The binder covers a largely helical surface of its target, a carboxymuconolactone decarboxylase-like domain-containing protein from Bacteroidota. Aromatic and other nonpolar side chains make up much of this surface, with polar and charged groups among them.

Target sequence: METTLNFEIKTSENAPAASQSILAAAKKAYGFAPNLLGLMGNHPALLHAYWEGDNFLAKNSVLTPIERQVAFLSASYENNCHYCMAAHSTIGQMTKVPQDVIDALREGTTIPNAKLEALSQYVKATTVKRGRVSEEDIQNFLSAGFTQESMLEVITIVGFKVFTNYINYLAQTPVDAAFQANAWTPRS

The starting binder has 67 residues and meets the target mainly through its first helix, three strands and a C-terminal tail.

Starting binder sequence: QDLSEEDYQKLFQLAVQALNDEETDNEYLREFLGVDDSADVEVYYDEEKDEVVVKVGDKTFVFKLFI

Computed backbone of the complex, before any changes:
């Protein structure tokens, strides 16, 4: 795609002032500032909303680390995000998501774990239906052992993936070297 | 211990390989980090902190896992 848009990947030194401390914190947290955050840094409100929300979720989640990665990959798959599929495949491997689960999520096939498949289907329904999930969607999710609070966390996760998946398309975010082994080609 | 951003990204990739039961060449990690060829190597996921720790000799690197 040839685009006339030109978003610059910002650093803690050249970003708008209100983005600089977050970009420095990200570099400290990872050793490098992921390209996604450098692009979000062009607009401090987007960067703050995502960074602060995602950090709070990580410390206050009612899903396990594996379940969160399944949810992130499920939403990103439906939103067709090249960057988030690569990044969350990589983070999924680091957090011990089984590779056959990651592979299913990347291919859009059935996850070989019934509870994780139920989670993935509920996240995908929330994403595709823009929150207007059916009674059947709700019952399948609850029957798999999730809770009403989990339903609200799925809203949170889907919302965060709107922030990330949308900017990654708009800006054509280059995939960081750290995530490149898990590069993922968007569907046509 | 202060790696370039490019070297941090490579270390991140090596940590991923080690954690997925892919062969990780401990000698390559020692050479990459410039430490003794007998240095201890340990790579693990800390579930309580949701972070990955890489220890090679007396060097320690921590990767927080949120994006």
């Amino acid at each position: 795609m040839e685009t006339t848009l030109n978003f610059e990947i910002k650093t803690s030194e050249n970003a708008p002032a209100a983005s600089q401390s977050i970009l420095a914190a990200a570099k400290k947290a990872y050793g490098f500032a992921p390209n996604l955050l450098g692009l979000m840094g062009n607009h401090p409100a987007l960067l703050h909303a995502y960074w602060e929300g995602d950090n709070f979720l990580a410390k206050n989640s009612v899903l396990t680390p594996i379940e969160r990665q399944v949810a992130f990959l499920s939403a990103s798959y439906e939103n067709n995000c090249h960057y988030c599929m690569a990044a969350h495949s990589t983070i999924g491997q680091m957090t011990k998501v089984p590779q056959d689960v990651i592979d299913a999520l990347r291919e859009g096939t059935t996850i070989p774990n019934a509870k994780l498949e139920a989670l993935s289907q509920y996240v995908k329904a929330t994403t595709v239906k823009r929150g207007r999930v059916s009674e059947e969607d709700i019952q399948n999710f609850l029957s798999a052992g999730f809770t009403q609070e989990s339903m609200l966390e799925v809203i949170t996760i889907v919302g965060f993936k709107v922030f990330t998946n949308y900017i990654n398309y708009l800006a054509q975010t280059p995939v960081d070297a750290a995530f490149q082994a898990n590069a993922w080609t968007p569907r046509s | 211990q202060d790696l370039s951003e490019e070297d941090y990204q490579k270390l991140f990739q090596l940590a991923v390989q080690a954690l997925n039961d892919e062969e990780t060449d401990n000698e390559y990690l020692r050479e990459f980090l410039g430490v003794d060829d007998s240095a201890d190597v340990e790579v693990y996921y800390d579930e309580e902190k949701d972070e990955v720790v890489v220890k090679v000799g007396d060097k320690t690197f921590v990767f927080k896992l949120f994006i």

Nothing here is measured: the structures are computed, and each mutation's effect is inferred from how a model rates the interface. Each design is made from, and compared with, the best one so far, called the template.

## Design 1: V16A

What happens when V16A shortens a side chain in the binder's first helix?

Prediction: Computed binding goes up. Val16 lies against the target's Gln93 and Met94, whereas alanine keeps only Met94. The binder's Phe12 now reaches the target's Phe32, and its Asn20 forms a hydrogen bond with the target's Gln99, although its Gln13 loses one to the backbone of the target's Ala177. A smaller side chain may let the helix settle more closely. This design becomes the template.

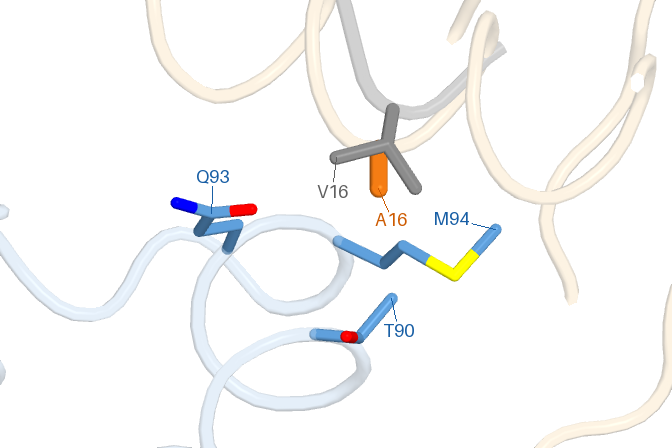
V16A is shown with the old side chain in gray, the new one in orange, and the target's Thr90, Gln93 and Met94 in blue. Throughout, dashed lines are the polar contacts of just the one model drawn; the description keeps to bonds found in a majority of the models.

## Design 2: V41A

How does the binder respond to V41A, in its first strand?

Prediction: The mutation is predicted to be tolerated, with essentially no change in rank. Neither valine nor alanine touches the target consistently, so the two lost methyl groups probably have no role at the interface. The template keeps Val41.

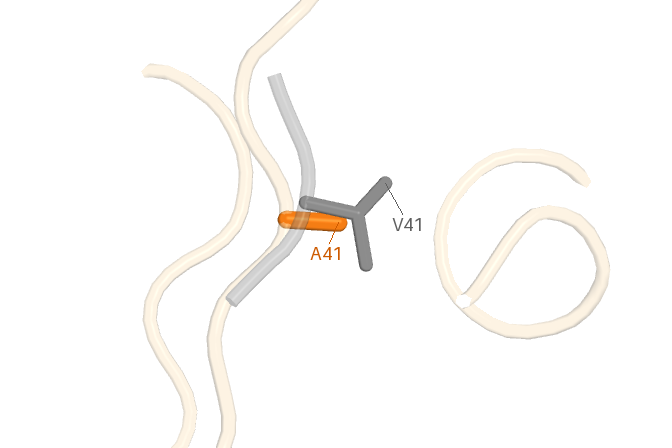
V41A is shown with no target residue close enough to be drawn.

## Design 3: N20L and F66M

What follows from pairing N20L, in the first helix, with F66M, in the tail?

Prediction: The design ranks worse. Leu20 still touches the target's Gln93, but its nonpolar side chain cannot make asparagine's hydrogen bond to Gln99. Met66 keeps a backbone hydrogen bond to the target's Tyr30 and contact with Trp51 and Asn55, but no longer rests against Tyr30 as phenylalanine does.

The binder's Phe12 also loses the target's Phe32, and its Ile67 loses a backbone hydrogen bond to the target's Asp54. Either mutation could be responsible, and neither is carried forward.

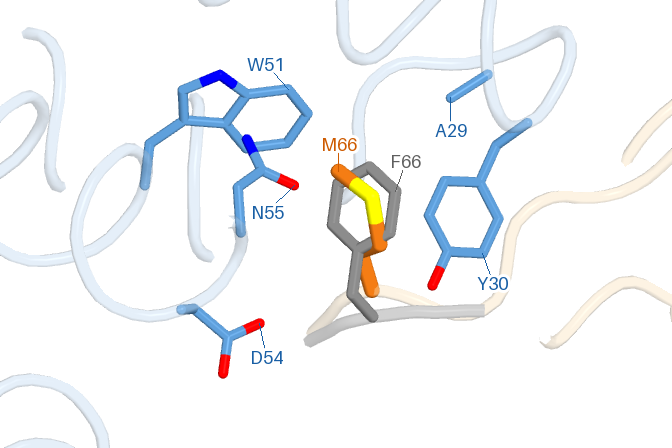
F66M is shown with the target's Ala29, Tyr30, Trp51, Asp54 and Asn55.

## Design 4: Y8A and L65M

How does a design with Y8A in the first helix and L65M in the tail compare?

Prediction: The pair is predicted to be harmless, ranking about level with the template. Ala8 still touches the target's Gly31 without the tyrosine ring. Leu65 meets only the target's Met94, while the longer, flexible methionine also reaches Ile91 and Thr95. The wider contact brings no net gain, though opposing effects of the two mutations could be cancelling. The template is unchanged.

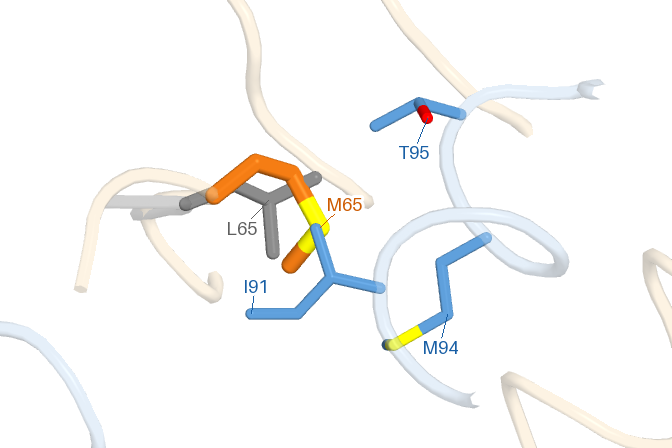
L65M is shown with the target's Ile91, Met94 and Thr95.

## Design 5: V52F

What does V52F do by placing an aromatic ring on the binder's second strand?

Prediction: Computed binding goes down sharply. Phenylalanine touches the target's Met94, as valine does, and finds no new partner. Meanwhile the binder's Phe12 loses the target's Phe32, and its Asn20 loses both Gln93 and the hydrogen bond to Gln99 on the target. The ring is probably too large for the space beside Met94 and displaces the first helix. Val52 stays.

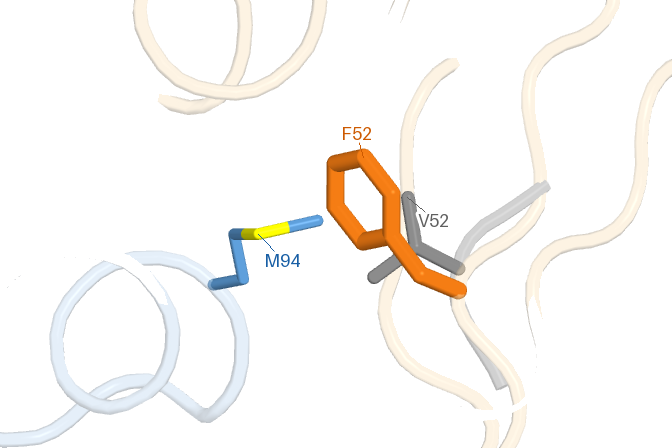
V52F is shown with the target's Met94.

## Design 6: A15V and Y45L

What is the effect of A15V in the first helix together with Y45L in the first strand?

Prediction: The combination is predicted to be severely damaging. Ala15 only grazes the target's Met94, whereas valine sits firmly against it. Tyr45 spans the target's Pro65 and Thr95, but leucine keeps only Thr95, and the binder's Glu47 loses Pro65 too. The binder's Phe63 switches from the target's Tyr30 to Met94.

Crowding around Met94, the loss of a ring that suits proline's flat face, or both could explain the drop. Neither mutation is kept.

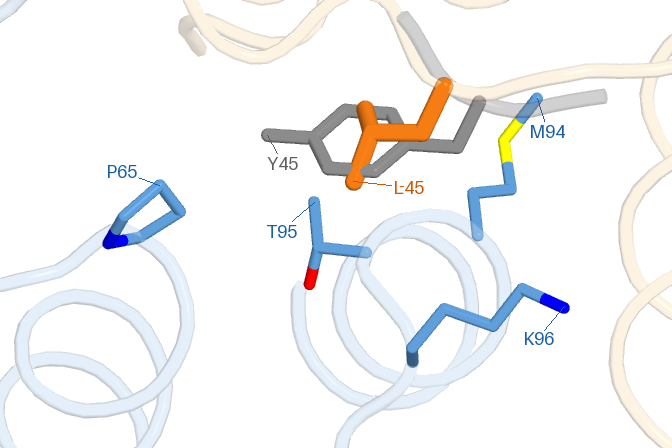
Y45L is shown with the target's Pro65, Met94, Thr95 and Lys96.

## Design 7: F12M

How does the design fare when F12M trades a ring in the first helix for a flexible chain?

Prediction: It ranks worse. Phe12 sits among the target's Phe32, Thr90, Met94, Ala178 and Phe179. Methionine keeps all of these except Thr90, and the binder's Phe63 again leaves the target's Tyr30 for Met94. Both side chains are nonpolar, so shape is the likely difference: a broad, rigid ring seems to fill this partly aromatic pocket better. The template retains Phe12.

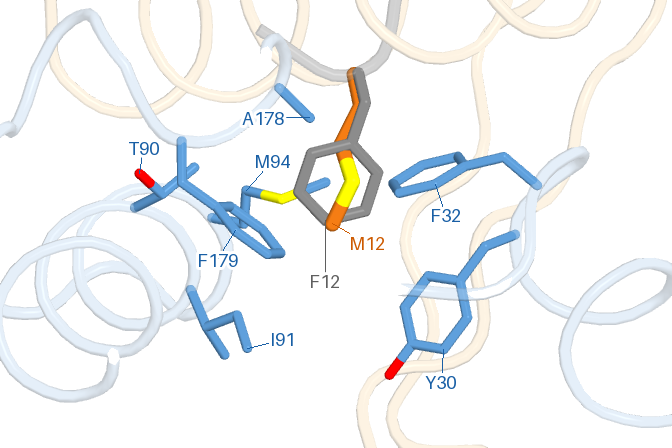
F12M is shown with the target's Tyr30, Phe32, Thr90, Ile91, Met94, Ala178 and Phe179.

## Design 8: A16I

What happens when A16I puts a larger, branched side chain in the first helix?

Prediction: The mutation is predicted to be very harmful. Isoleucine adds the target's Thr90 and Gln93 to alanine's contact with Met94. Yet the contacts that arrived with V16A, from the binder's Phe12 to the target's Phe32 and from its Asn20 to the target's Gln99, both disappear.

Valine and isoleucine each rank below alanine here, which suggests that a bulky, branched side chain props the helix away from the target even while touching more of it. Ala16 remains.

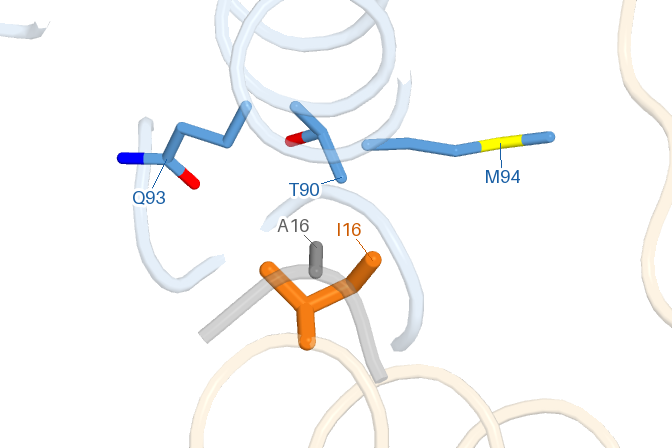
A16I is shown with the target's Thr90, Gln93 and Met94.

## Design 9: D7E and I67L

What comes of two conservative mutations, D7E in the first helix and I67L at the C-terminus?

Prediction: Together they are predicted to be advantageous. Position 7 has no lasting contact with the target as either acid. At position 67, leucine gives up the target's Tyr30, gains Leu36 and Ile91, and keeps Pro34 and Phe179, along with backbone hydrogen bonds to Tyr50, Asp54 and His88. The binder's Phe66 also gains the target's Ala29.

Leucine branches farther from the backbone and may fit this nonpolar recess better, while glutamate tends to favor a helix more than aspartate does. Neither is tested alone, so the credit cannot be assigned. Both enter the template.

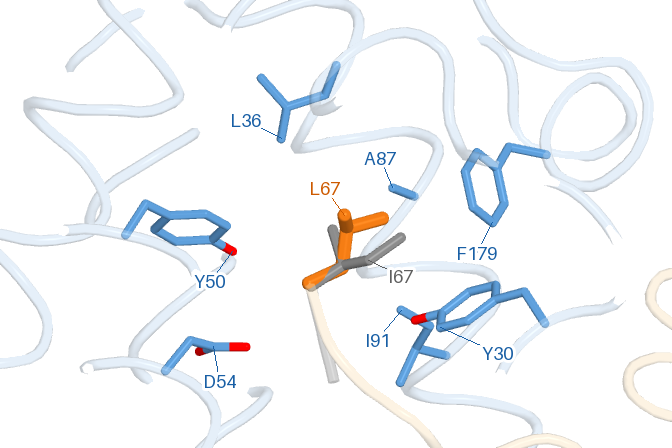
I67L is shown with the target's Tyr30, Leu36, Tyr50, Asp54, Ala87, Ile91 and Phe179.

## Design 10: F66M

How does F66M behave by itself, in the tail of the current template?

Prediction: Computed binding stays about the same. Methionine loses phenylalanine's nonpolar contacts with the target's Ala29 and Tyr30, keeps Trp51 and the backbone hydrogen bond to Tyr30, and adds Asn55. The backbone of the binder's Leu67 trades hydrogen bonds with the target's Tyr50 and His88 for one with Tyr30.

The tail appears able to adjust to either side chain. This points toward N20L as the trouble in design 3, though the templates differ and N20L is never tested alone. Phe66 stays in place.

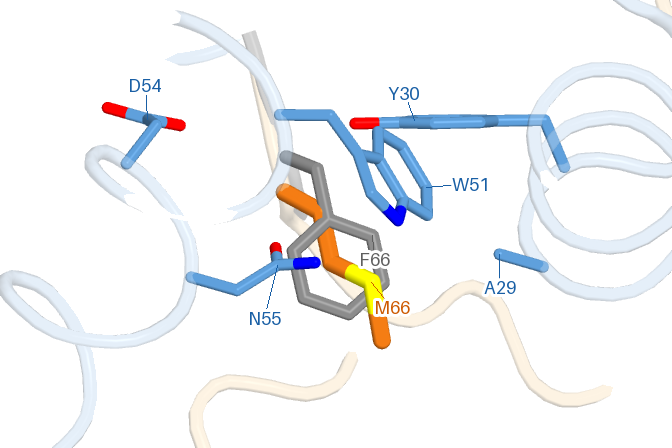
F66M is shown with the target's Ala29, Tyr30, Trp51, Asp54 and Asn55.

## Design 11: Q9K

What does Q9K do by replacing an amide with a positive charge in the first helix?

Prediction: The design ranks far worse. Lysine touches the same target residues as glutamine, namely Phe32, Ala177 and Ala178, but the hydrogen bonds to the backbone of those alanines are gone. The binder's Phe66 also draws back from the target's Ala29 and Tyr30. Glutamine's amide probably has the right reach and geometry for that backbone, whereas lysine may leave a poorly paired charge in the interface. Gln9 is retained.

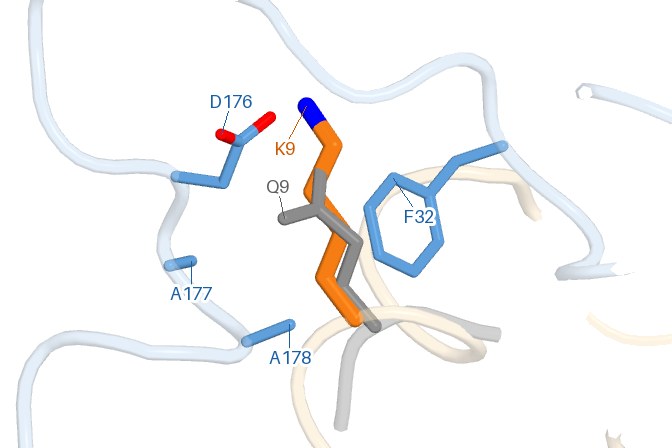
Q9K is shown with the target's Phe32, Asp176, Ala177 and Ala178.

## Design 12: Q13K

What about Q13K, the same exchange one turn farther along the helix?

Prediction: Computed binding goes down. Glutamine and lysine both merely brush the target's Ala177, Ala178 and Ala181. Elsewhere, the binder's Phe12 loses the target's Tyr30, and its Phe66 exchanges the target's Ala29 for Ala58. These small shifts do not clearly explain the result, although the nearby alanines offer no acidic partner for a new positive charge. The template keeps Gln13.

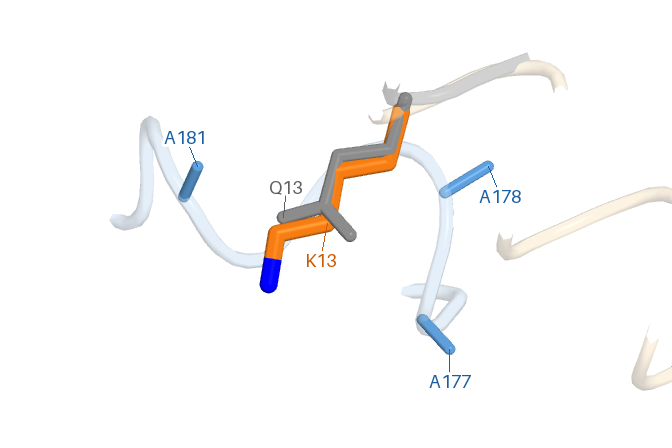
Q13K is shown with the target's Ala177, Ala178 and Ala181.

## Design 13: D50N

How does the binder respond when D50N removes a negative charge from its second strand?

Prediction: The mutation is predicted to be helpful. Asp50 forms a salt bridge with the target's Arg68, while neutral asparagine only skims Ala58, Arg68 and Thr95. In the tail, the binder's Phe66 gains the target's Pro34 and Leu37, and its Leu67 loses backbone hydrogen bonds to the target's Tyr50 and His88.

The contacts give no clear reason for the gain. Perhaps the salt bridge does not repay the cost of drawing a charge out of water, or its release lets the tail reseat. Asn50 joins the template.

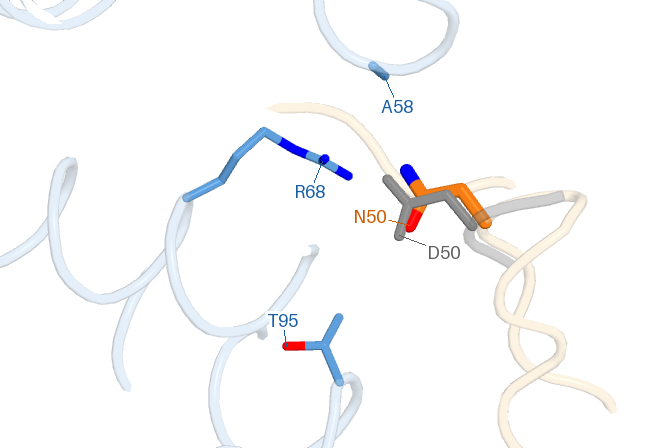
D50N is shown with the target's Ala58, Arg68 and Thr95.

## Design 14: V41A

What does V41A, in the first strand, do on this newer template?

Prediction: The rank is essentially unchanged. As in design 2, position 41 stays clear of regular contact with the target with either side chain. That says little about its role in the binder's own fold. The mutation is not adopted.

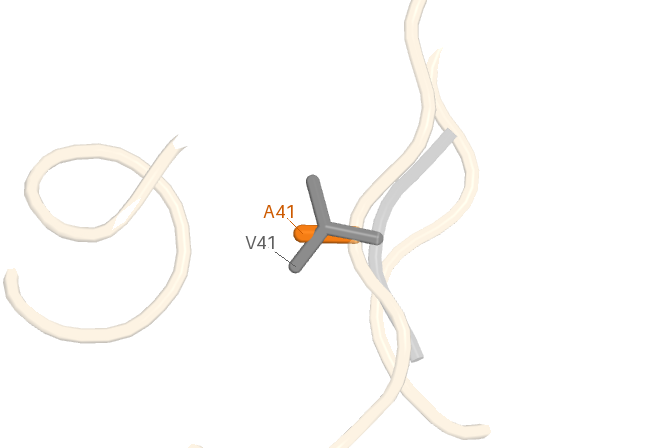
V41A is shown without target residues, since none lies close enough.

## Design 15: L19M

What follows when L19M puts an unbranched side chain late in the first helix?

Prediction: It is predicted to be tolerated, with no clear gain or loss. Methionine touches the target's Met94 and Lys96 just as leucine does. The backbone hydrogen bond to Lys96 disappears, as does contact between the binder's Leu65 and the target's Met94. A nonpolar side chain of about this size seems to be enough. The template keeps Leu19.

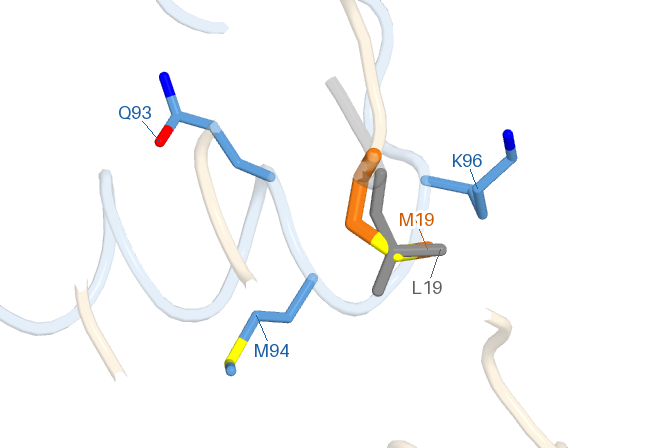
L19M is shown with the target's Gln93, Met94 and Lys96.

## What the predictions favor

The best overall is design 13, which carries D7E, V16A, D50N and I67L. It ranks far better than the starting binder, and its interface is predicted with confidence.

Final binder sequence: QDLSEEEYQKLFQLAAQALNDEETDNEYLREFLGVDDSADVEVYYDEEKNEVVVKVGDKTFVFKLFL

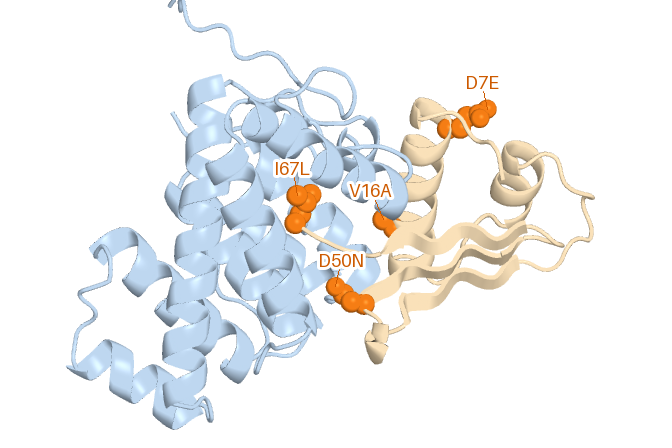
The whole final complex is shown with the target in pale blue, the binder in pale orange, and the side chains that differ from the start as orange spheres.

The predictions favor a close nonpolar fit around the target's Met94, which the binder surrounds with Phe12, Ala16, Leu19, Val52 and Leu65. Position 12 does better with an aromatic ring, position 16 with a very small side chain, and position 52 with a compact one. Position 19 accepts leucine or methionine.

In the tail, position 66 takes phenylalanine or methionine beside the target's Tyr30 and Trp51. Leucine at position 67 lies against the target's Pro34, Tyr50, Ile91 and Phe179, though its predicted benefit cannot be separated from that of D7E.

Among polar residues, the predictions favor the binder's Gln9, whose amide bonds to the backbone of the target's Ala177 and Ala178, and neutral asparagine over aspartate at position 50. The binder's Asn20, bonded to the target's Gln99, and its Tyr45, against the target's Pro65, also look worth keeping, although both are changed only alongside another mutation.

The mutations to avoid are those that add bulk at binder positions 16 and 52 or put lysine at 9 and 13. On this surface, neither extra contact nor a salt bridge guarantees better computed binding.